Biochemist: The target is a HAD family hydrolase from Eubacteriales: MKVSFDLDDTLFVSEKKFKVEPALSFPWNHIYKERLRAGTIDLMNYIRNAGIELWIYTTSFRSEKYIRGLFRRYGIKLDEVVNGKRHADEVQKGHLEGMPSKYPSKYRIDLHIDDDISVAQNGRTYGFKVFTVGAQDDEWANKIISEIDKIMTRKKEEKR

The starting design is a helical minibinder of 88 residues: GPSEELKKFSKAFEAVIAAFKELLEEEDDEDDEAILKLVMNSPAYKEFKKQYKEFEKEKDKFSEEEIEEYAGDPIDFYEFFVKLFKEQ

Co-folded model of the target and the binder:
């Protein structure tokens, strides 16, 4: 099973608008400036401990190495990173029009987490599952865990 | 405005951070000590160390507020490397 997360406004949030995880300790707080939405660490540890592949899928052009480095400082290992460059190279290549900004089904991603309703609309159009997170929802991580459990249960029943 | 010495020290610190970020893009970041050694041996760190020593000679002429605002993070960064590698 594969679960992917958007970055900006999903996991990387403003402390002014969101509850956030503790800042990175010195000196890493000078390298990685992004703040993680509160609940991210426990949610990602749950996913990893459940044997689920943990993906990032972002339109951002941050390097894969930068993204992996940031999450490593929080003790989180990522299985895959699809940044803007990788999406352009692997999804948009030869398809100048008609491809959505994110296409999780290319990578057989079972659930994509995003703040952007337009990504969810594209999920209905292109056949991929999106969970949309709200900025003021303190239960967002628990809701995602519940959604993962539903998908895993459905998959077990379908194999019968 | 901050004195010229504090501006030079702060600017040298920003240059070390930029070099650190660049090294993290180029090298295997699973070995923190190896990356930190590359930072310590960089031209940017050598200039930063020079600016730290010039700041230290003049530090008594700055207020605690000026030092905290412009030199707090640079001082902590230098002391981190001294402690980690026993820099002399």
């Amino acid at each position: 099973m594969k679960v992917s997360f958007d970055l900006d406004d999903t996991l990387f949030v403003s402390e002014k608008k969101f509850k956030v995880e503790p800042a990175l300790s010195f000196p890493w707080n000078h390298i990685y400036k992004e703040r993680l939405r509160a609940g991210t660490i426990d949610l990602m540890n749950y996913i990893r401990n459940a044997g689920i592949e943990l993906w990032i899928y972002t339109t951002s052009f941050r390097s894969e190495k930068y993204i992996r480095g940031l999450f490593r400082r929080y003790g989180i290992k990522l299985d895959e990173v699809v940044n803007g460059k990788r999406h352009a190279d692997e999804v948009q290549k030869g398809h100048l029009e008609g491809m959505p900004s994110k296409y999780p089904s290319k990578y057989r991603i079972d659930l994509h987490i995003d703040d952007d309703i337009s990504v969810a609309q594209n999920g209905r159009t292109y056949g991929f599952k999106v969970f949309t997170v709200g900025a003021q929802d303190d239960e967002w991580a628990n809701k995602i865990i519940s959604e993962i459990d539903k998908i895993m249960t459905r998959k077990k029943e379908e194999k019968r | 405005g901050p004195s010229e010495e504090l501006k030079k020290f702060s600017k040298a610190f920003e240059a070390v951070i930029a070099a650190f970020k660049e090294l993290l893009e180029e090298e295997d970041d699973e070995d923190d000590e190896a990356i930190l050694k590359l930072v310590m041996n960089s031209p940017a760190y050598k200039e930063f160390k020079k600016q730290y020593k010039e700041f230290e000679k003049e530090k008594d002429k700055f207020s605690e507020e000026e030092i905290e605002e412009y030199a707090g993070d640079p001082i902590d960064f230098y002391e981190f490397f001294v402690k980690l590698f026993k820099e002399q």

Where does it sit?

Structural biologist: On a mostly helical patch, where target F26, P27, W28, H30 and I31 offer rings and hydrocarbon, with basic K65, R72 and R73 nearby. All the structures and outcomes here are computed predictions, not measurements.

Biochemist: Start with F20L/E30Y. Binder F20 lies against target W28 and I31, and E30 makes a backbone hydrogen bond with target R72. Does predicted binding rise?

Structural biologist: No, it stays flat, so we keep the parent sequence. L20 loses W28, while Y30 keeps its hydrogen bond and leans against R72. Loss and gain may cancel.

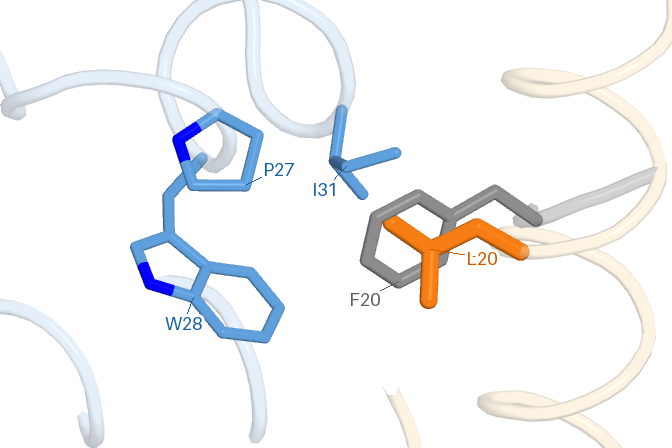
F20L beside target P27, W28 and I31, with the old side chain gray, the new one orange and the target blue. In every panel, a dashed line is a polar contact in that particular model; some don't hold up in repeat predictions, and the text doesn't count them.

Biochemist: In L36F/D76E, binder L36 has no steady partner and D76 rests on target F26. Is the modelled association less stable?

Structural biologist: No, it becomes more stable, and this is the new parent sequence. F36 reaches target P27 and W28, and E76 stays on F26. A ring against proline and tryptophan plausibly buries more nonpolar surface, though either mutation could contribute.

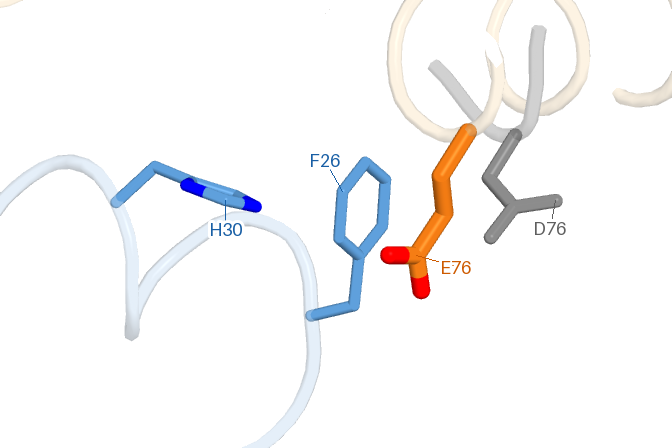
D76E with target F26 and H30.

Biochemist: E76L/F77V changes neighbors in binder helix 4 that both touch target F26. Is predicted affinity enhanced over the parent sequence?

Structural biologist: No, it is greatly diminished. Both replacements still touch F26, so the contacts don't explain the drop. Valine's small size and weak helix preference may matter, as may the lost charge.

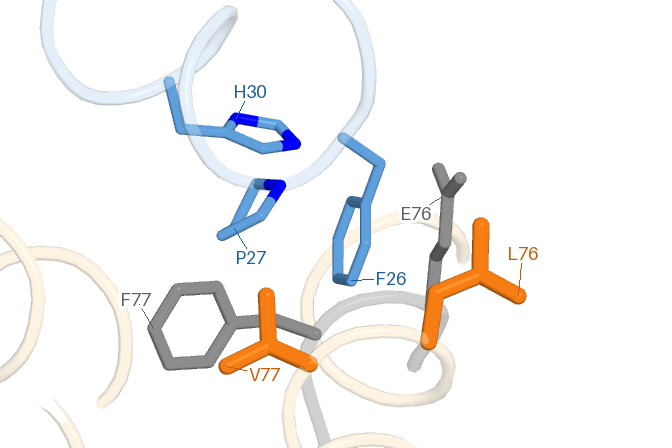
F77V and E76L with target F26, P27 and H30.

Biochemist: Next is E25Q/E27Q/E76W. Binder E25 hydrogen-bonds to target S63, both E25 and E27 make backbone hydrogen bonds with target K65, and E76 meets F26. Verdict?

Structural biologist: Strongly detrimental, by prediction. Q25 keeps S63 but loses K65, Q27 keeps its bond, and W76 only grazes F26. Removing acids near a basic surface could be costly, and the tryptophan may fit poorly.

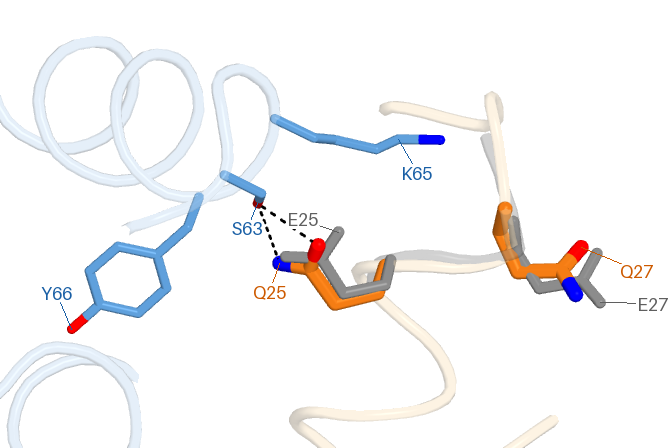
E25Q and E27Q with target S63, K65 and Y66.

Biochemist: Binder F20 now spans target P27, W28 and I31, and E76 still meets F26. What is the expected effect of F20V/E76D?

Structural biologist: It is expected to diminish binding. V20 reaches only I31, and binder L24 loses W28, while D76 stays on F26. Valine may be too short here, but the shorter acid could share the blame.

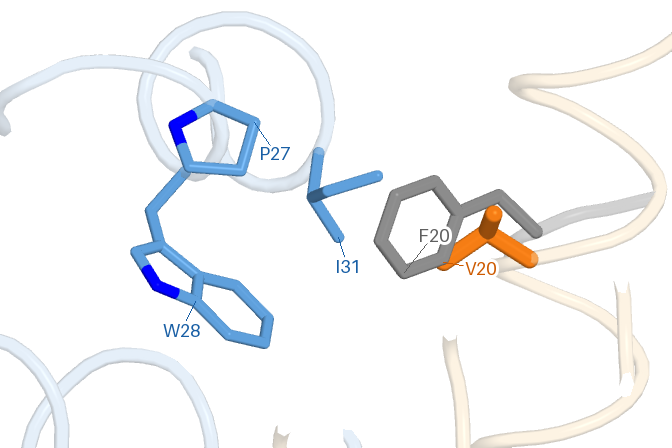
F20V with target P27, W28 and I31.

Biochemist: F20V/L24I/D73Q changes that same phenylalanine, plus binder L24 on target W28 and D73 on target H30. Would it hurt binding?

Structural biologist: Yes, it's predicted to hurt badly. V20 again holds only I31, I24 merely brushes target I31, Y32 and K65, and Q73 stays on H30. Neither position 20 nor 24 now covers W28, a likely cause.

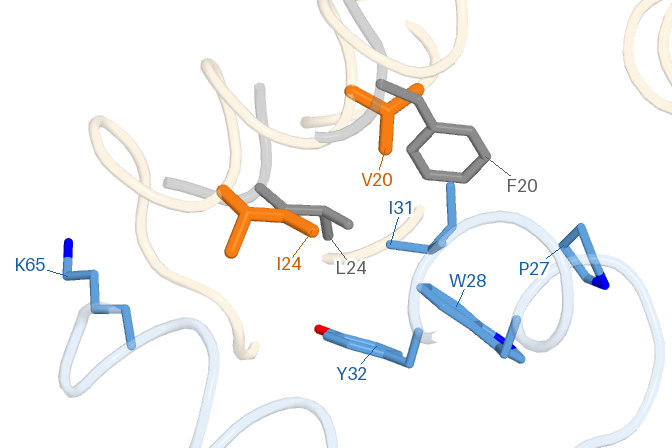
L24I and F20V with target P27, W28, I31, Y32 and K65.

Biochemist: In I17K/E26L/E76Q, binder I17 touches target I31, E26 skims target K65, and E76 meets F26. Does computed binding go up?

Structural biologist: No, it falls. K17 trades I31 for H30 and comes close to target K33, where like charges probably repel. Binder F13 loses H30. L26 and Q76 keep the old contacts, though each removes an acid.

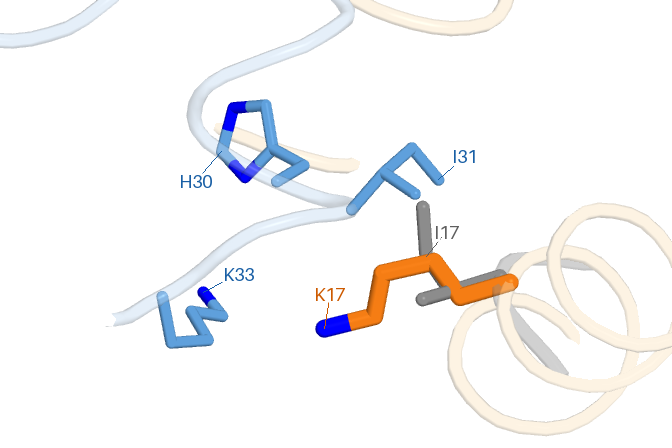
I17K with target H30, I31 and K33.

Biochemist: Binder D32 lies against target W28 and forms a salt bridge with R73, while F80 covers target F26 and P27. Does D32S/F80T destabilize the predicted complex?

Structural biologist: Yes, it becomes less stable. S32 keeps W28 but has no charge to pair with R73, and the smaller T80 loses P27. Either loss could account for it.

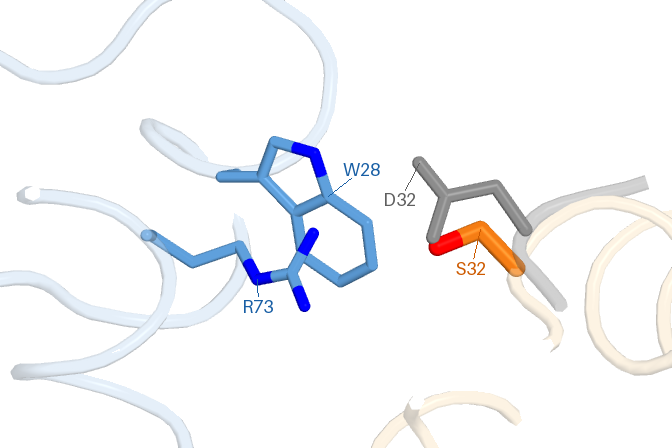
D32S with target W28 and R73.

Biochemist: Now E30N/F77L. Binder E30 only skims target R72 at this point, and F77 sits on target F26. Does modelled affinity improve?

Structural biologist: Yes, it is enhanced, and the variant becomes the parent sequence. N30 and L77 keep the same partners, and binder I17 regains target H30. Leucine may fit the helix and F26 well, but the contacts say little about why.

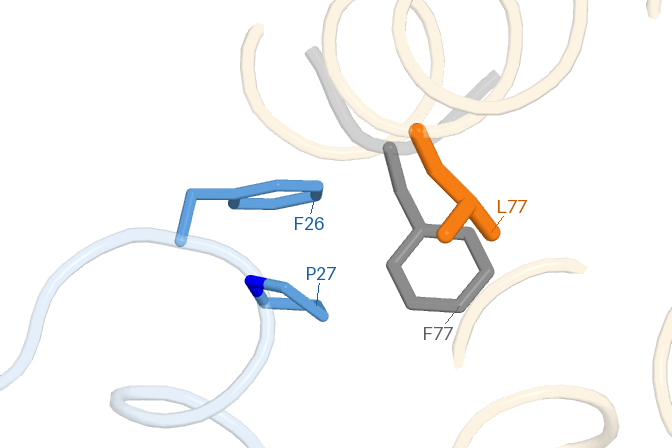
F77L with target F26 and P27.

Biochemist: In the binder's loop, D28 brushes target K65 and D29 makes a backbone hydrogen bond with R72. Binder F36 covers target P27 and W28. Your verdict on D28A/D29N/F36N?

Structural biologist: Predicted to be detrimental. A28 still brushes K65, N29 has no steady partner, and N36 scarcely reaches W28. That fits a useful role for the ring at 36, although the loop also loses charge and its hydrogen bond.

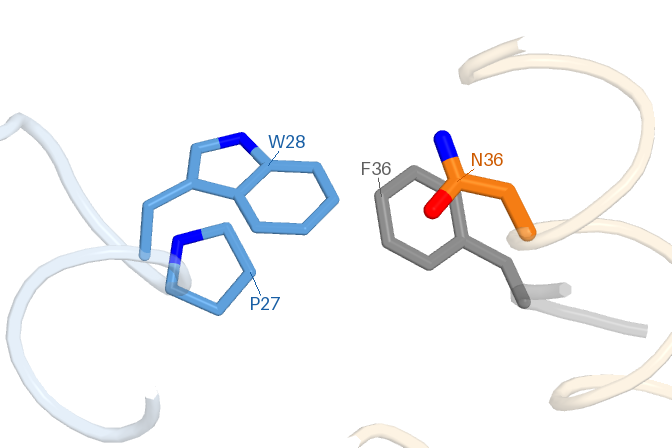
F36N with target P27 and W28.

Biochemist: Take F20I/L24A/D29T. Binder F20 spans target P27, W28 and I31, L24 touches W28, and D29 has that bond with R72. What should we expect?

Structural biologist: Enhanced binding, by prediction, so this is the new parent sequence. I20 and A24 keep those partners, and T29's backbone bond goes to target R73. Binder K21 gains target Y66, while E25 exchanges its hydrogen bonds with S63 and K65 for one with Y32, still resting against K65. Smaller side chains may let helix 1 settle differently, though no mutation can be credited alone.

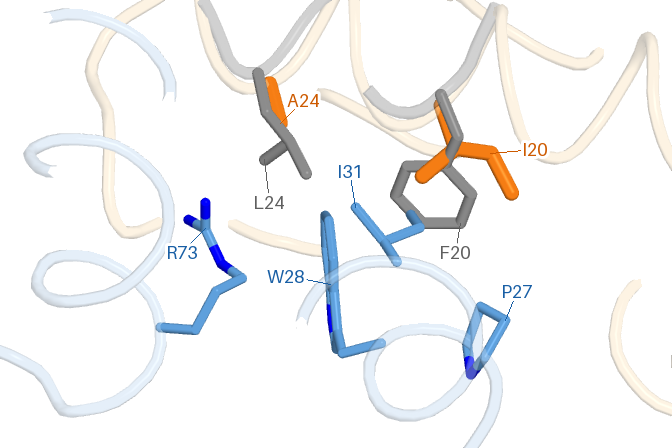
F20I and L24A with target P27, W28, I31 and R73, the old binder laid onto the new pose.

Biochemist: Binder K21 lies along target I31 and Y66, and K61, in helix 3, has no steady target contact. Would K21A/K61D hurt?

Structural biologist: No, the prediction shows no real effect, and the parent sequence stays. A21 keeps only I31, D61 remains out of contact, and binder E25 loses its bond to Y32. Binder N30 gains a hydrogen bond to target R72, perhaps compensating.

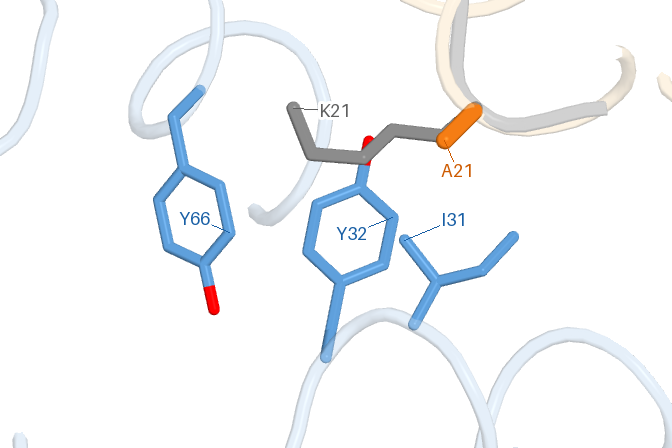
K21A with target I31, Y32 and Y66.

Biochemist: F13M/E76I replaces binder F13, against target H30, and E76, against F26. Does binding rise in the model?

Structural biologist: No, it falls. M13 makes no steady contact, I76 stays on F26, and binder I20 loses P27. The phenylalanine may suit histidine's ring better, but glutamate 76 is gone too.

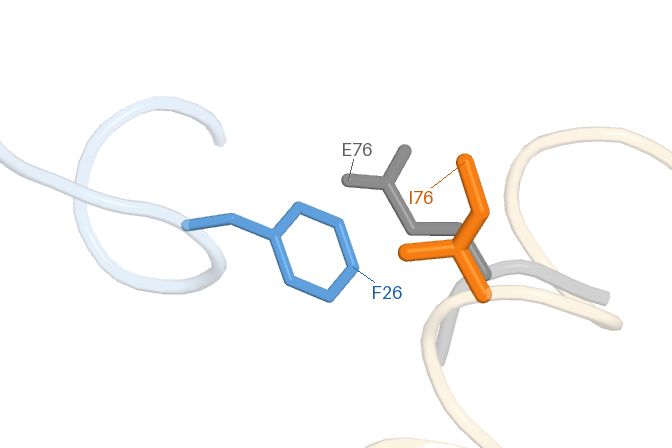
E76I with target F26.

Biochemist: Binder I17 touches target H30 and I31, and D73 touches H30. Does I17L/D73P make the computed association less stable?

Structural biologist: No, stability is about the same, and we keep the parent sequence. Both replacements retain their partners, although binder F13 loses H30 and I20 loses P27. Leucine preserves the nonpolar character, and proline may be tolerated because it lies early in helix 4.

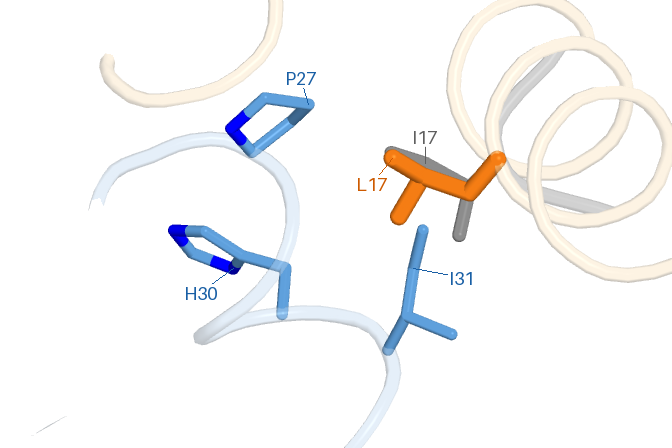
I17L with target P27, H30 and I31.

Biochemist: In K11A/D28E/D73P, binder K11 has no steady partner, D28 now holds target R72 by a salt bridge and a backbone hydrogen bond, and D73 meets H30. Is predicted affinity any higher?

Structural biologist: No, it is diminished. A11 stays out of contact and P73 stays on H30, but E28 merely rests against R72, losing both polar links. Since the proline was tolerated before, I suspect the longer acid misplaces its charge.

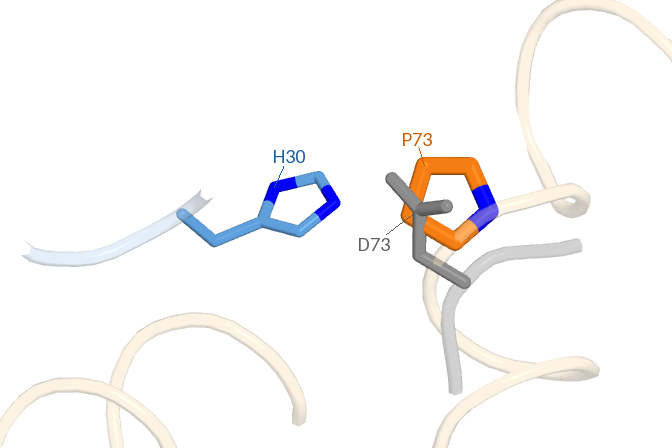
D73P with target H30.

Biochemist: And the verdict on K21R/D73P/F80M? Binder K21 meets target I31 and Y66, D73 meets H30, and F80 covers F26 and P27.

Structural biologist: Detrimental in the model. R21 and P73 keep their partners, but M80 loses F26. Binder I17 also loses H30, and I20 loses P27. The missing ring at 80 is a plausible cause, though it isn't isolated.

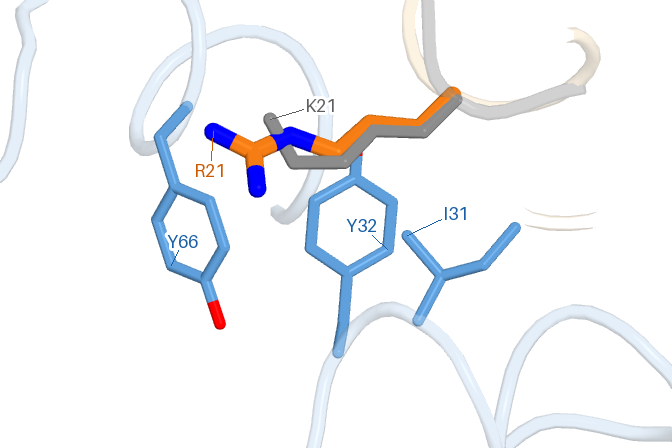
K21R with target I31, Y32 and Y66.

Biochemist: Binder E25 hydrogen-bonds to target Y32 and lies against K65, with E76 on F26. What is E25Y/E76D expected to do?

Structural biologist: It is expected to diminish binding sharply. Y25 lies against target K65 and R68 without the Y32 bond, and D76 stays on F26. Binder I20 loses P27 and K21 loses Y66, so the bulky ring may displace helix 1. New salt bridges, from binder E22 to target K65 and binder D28 to target K77, don't rescue it.

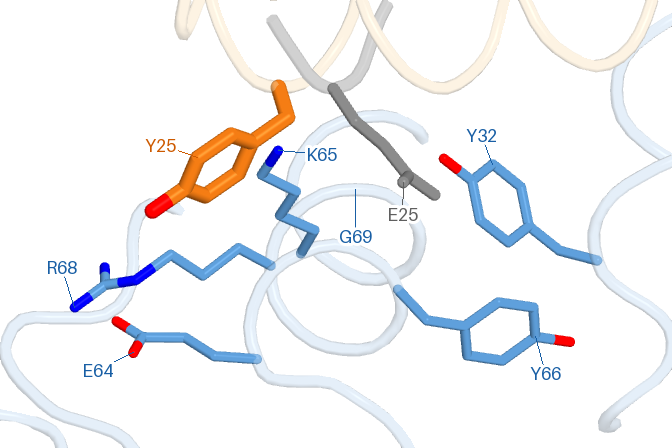
E25Y with target Y32, E64, K65, Y66, R68 and G69.

Biochemist: E25V/E76K changes the same glutamates, one at target Y32 and K65, the other at F26. Would that hurt?

Structural biologist: Yes, it's predicted to hurt. V25 touches K65 and Y66 but cannot make the side-chain bond to Y32, and K76 stays on F26. Binder I17 loses I31, and D28 loses its backbone bond with R72. The added positive charge may also suit this basic site poorly.

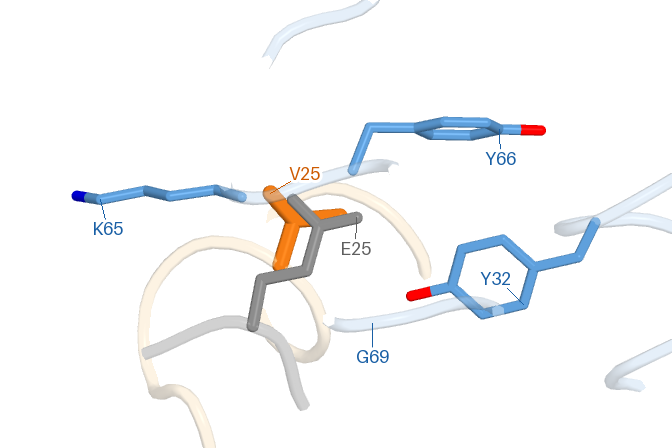
E25V with target Y32, K65, Y66 and G69.

Biochemist: Which design comes out best overall?

Structural biologist: The one carrying F20I/L24A/D29T/E30N/L36F/D76E/F77L. Its interface is confidently modelled, and it is predicted to bind far better than the start.

Its sequence is: GPSEELKKFSKAFEAVIAAIKELAEEEDTNDDEAIFKLVMNSPAYKEFKKQYKEFEKEKDKFSEEEIEEYAGDPIELYEFFVKLFKEQ

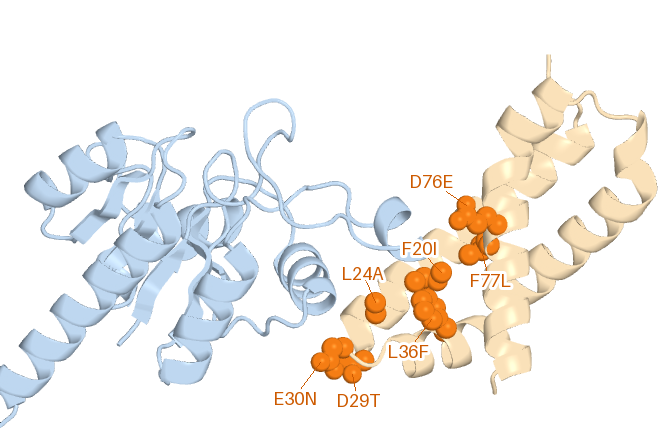
The whole final complex, target pale blue and binder pale orange, with side chains that differ from the start as orange spheres.

Biochemist: So what does this target want from a binder?

Structural biologist: The predictions favor nonpolar cover from target F26 through I31. Binder I20, A24, I35 and F36 surround W28, L77 and F80 cover F26, F13 meets H30, and isoleucine or leucine at 17 spans H30 and I31. Bigger is not always favored, since the best design has smaller side chains at 20, 24 and 77.

Around that core they favor particular acids: binder D28 for target R72, D32 for R73, and E25 for Y32 and K65. Every variant replacing binder E76 fares worse, although its contact with F26 doesn't explain why. Positions 21 and 73 look more tolerant.

They disfavor valine at 20 or 77, lysine at 17 near target K33, and removing the rings at 13, 36 or 80. Because the mutations all come in groups, each of these preferences remains an inference.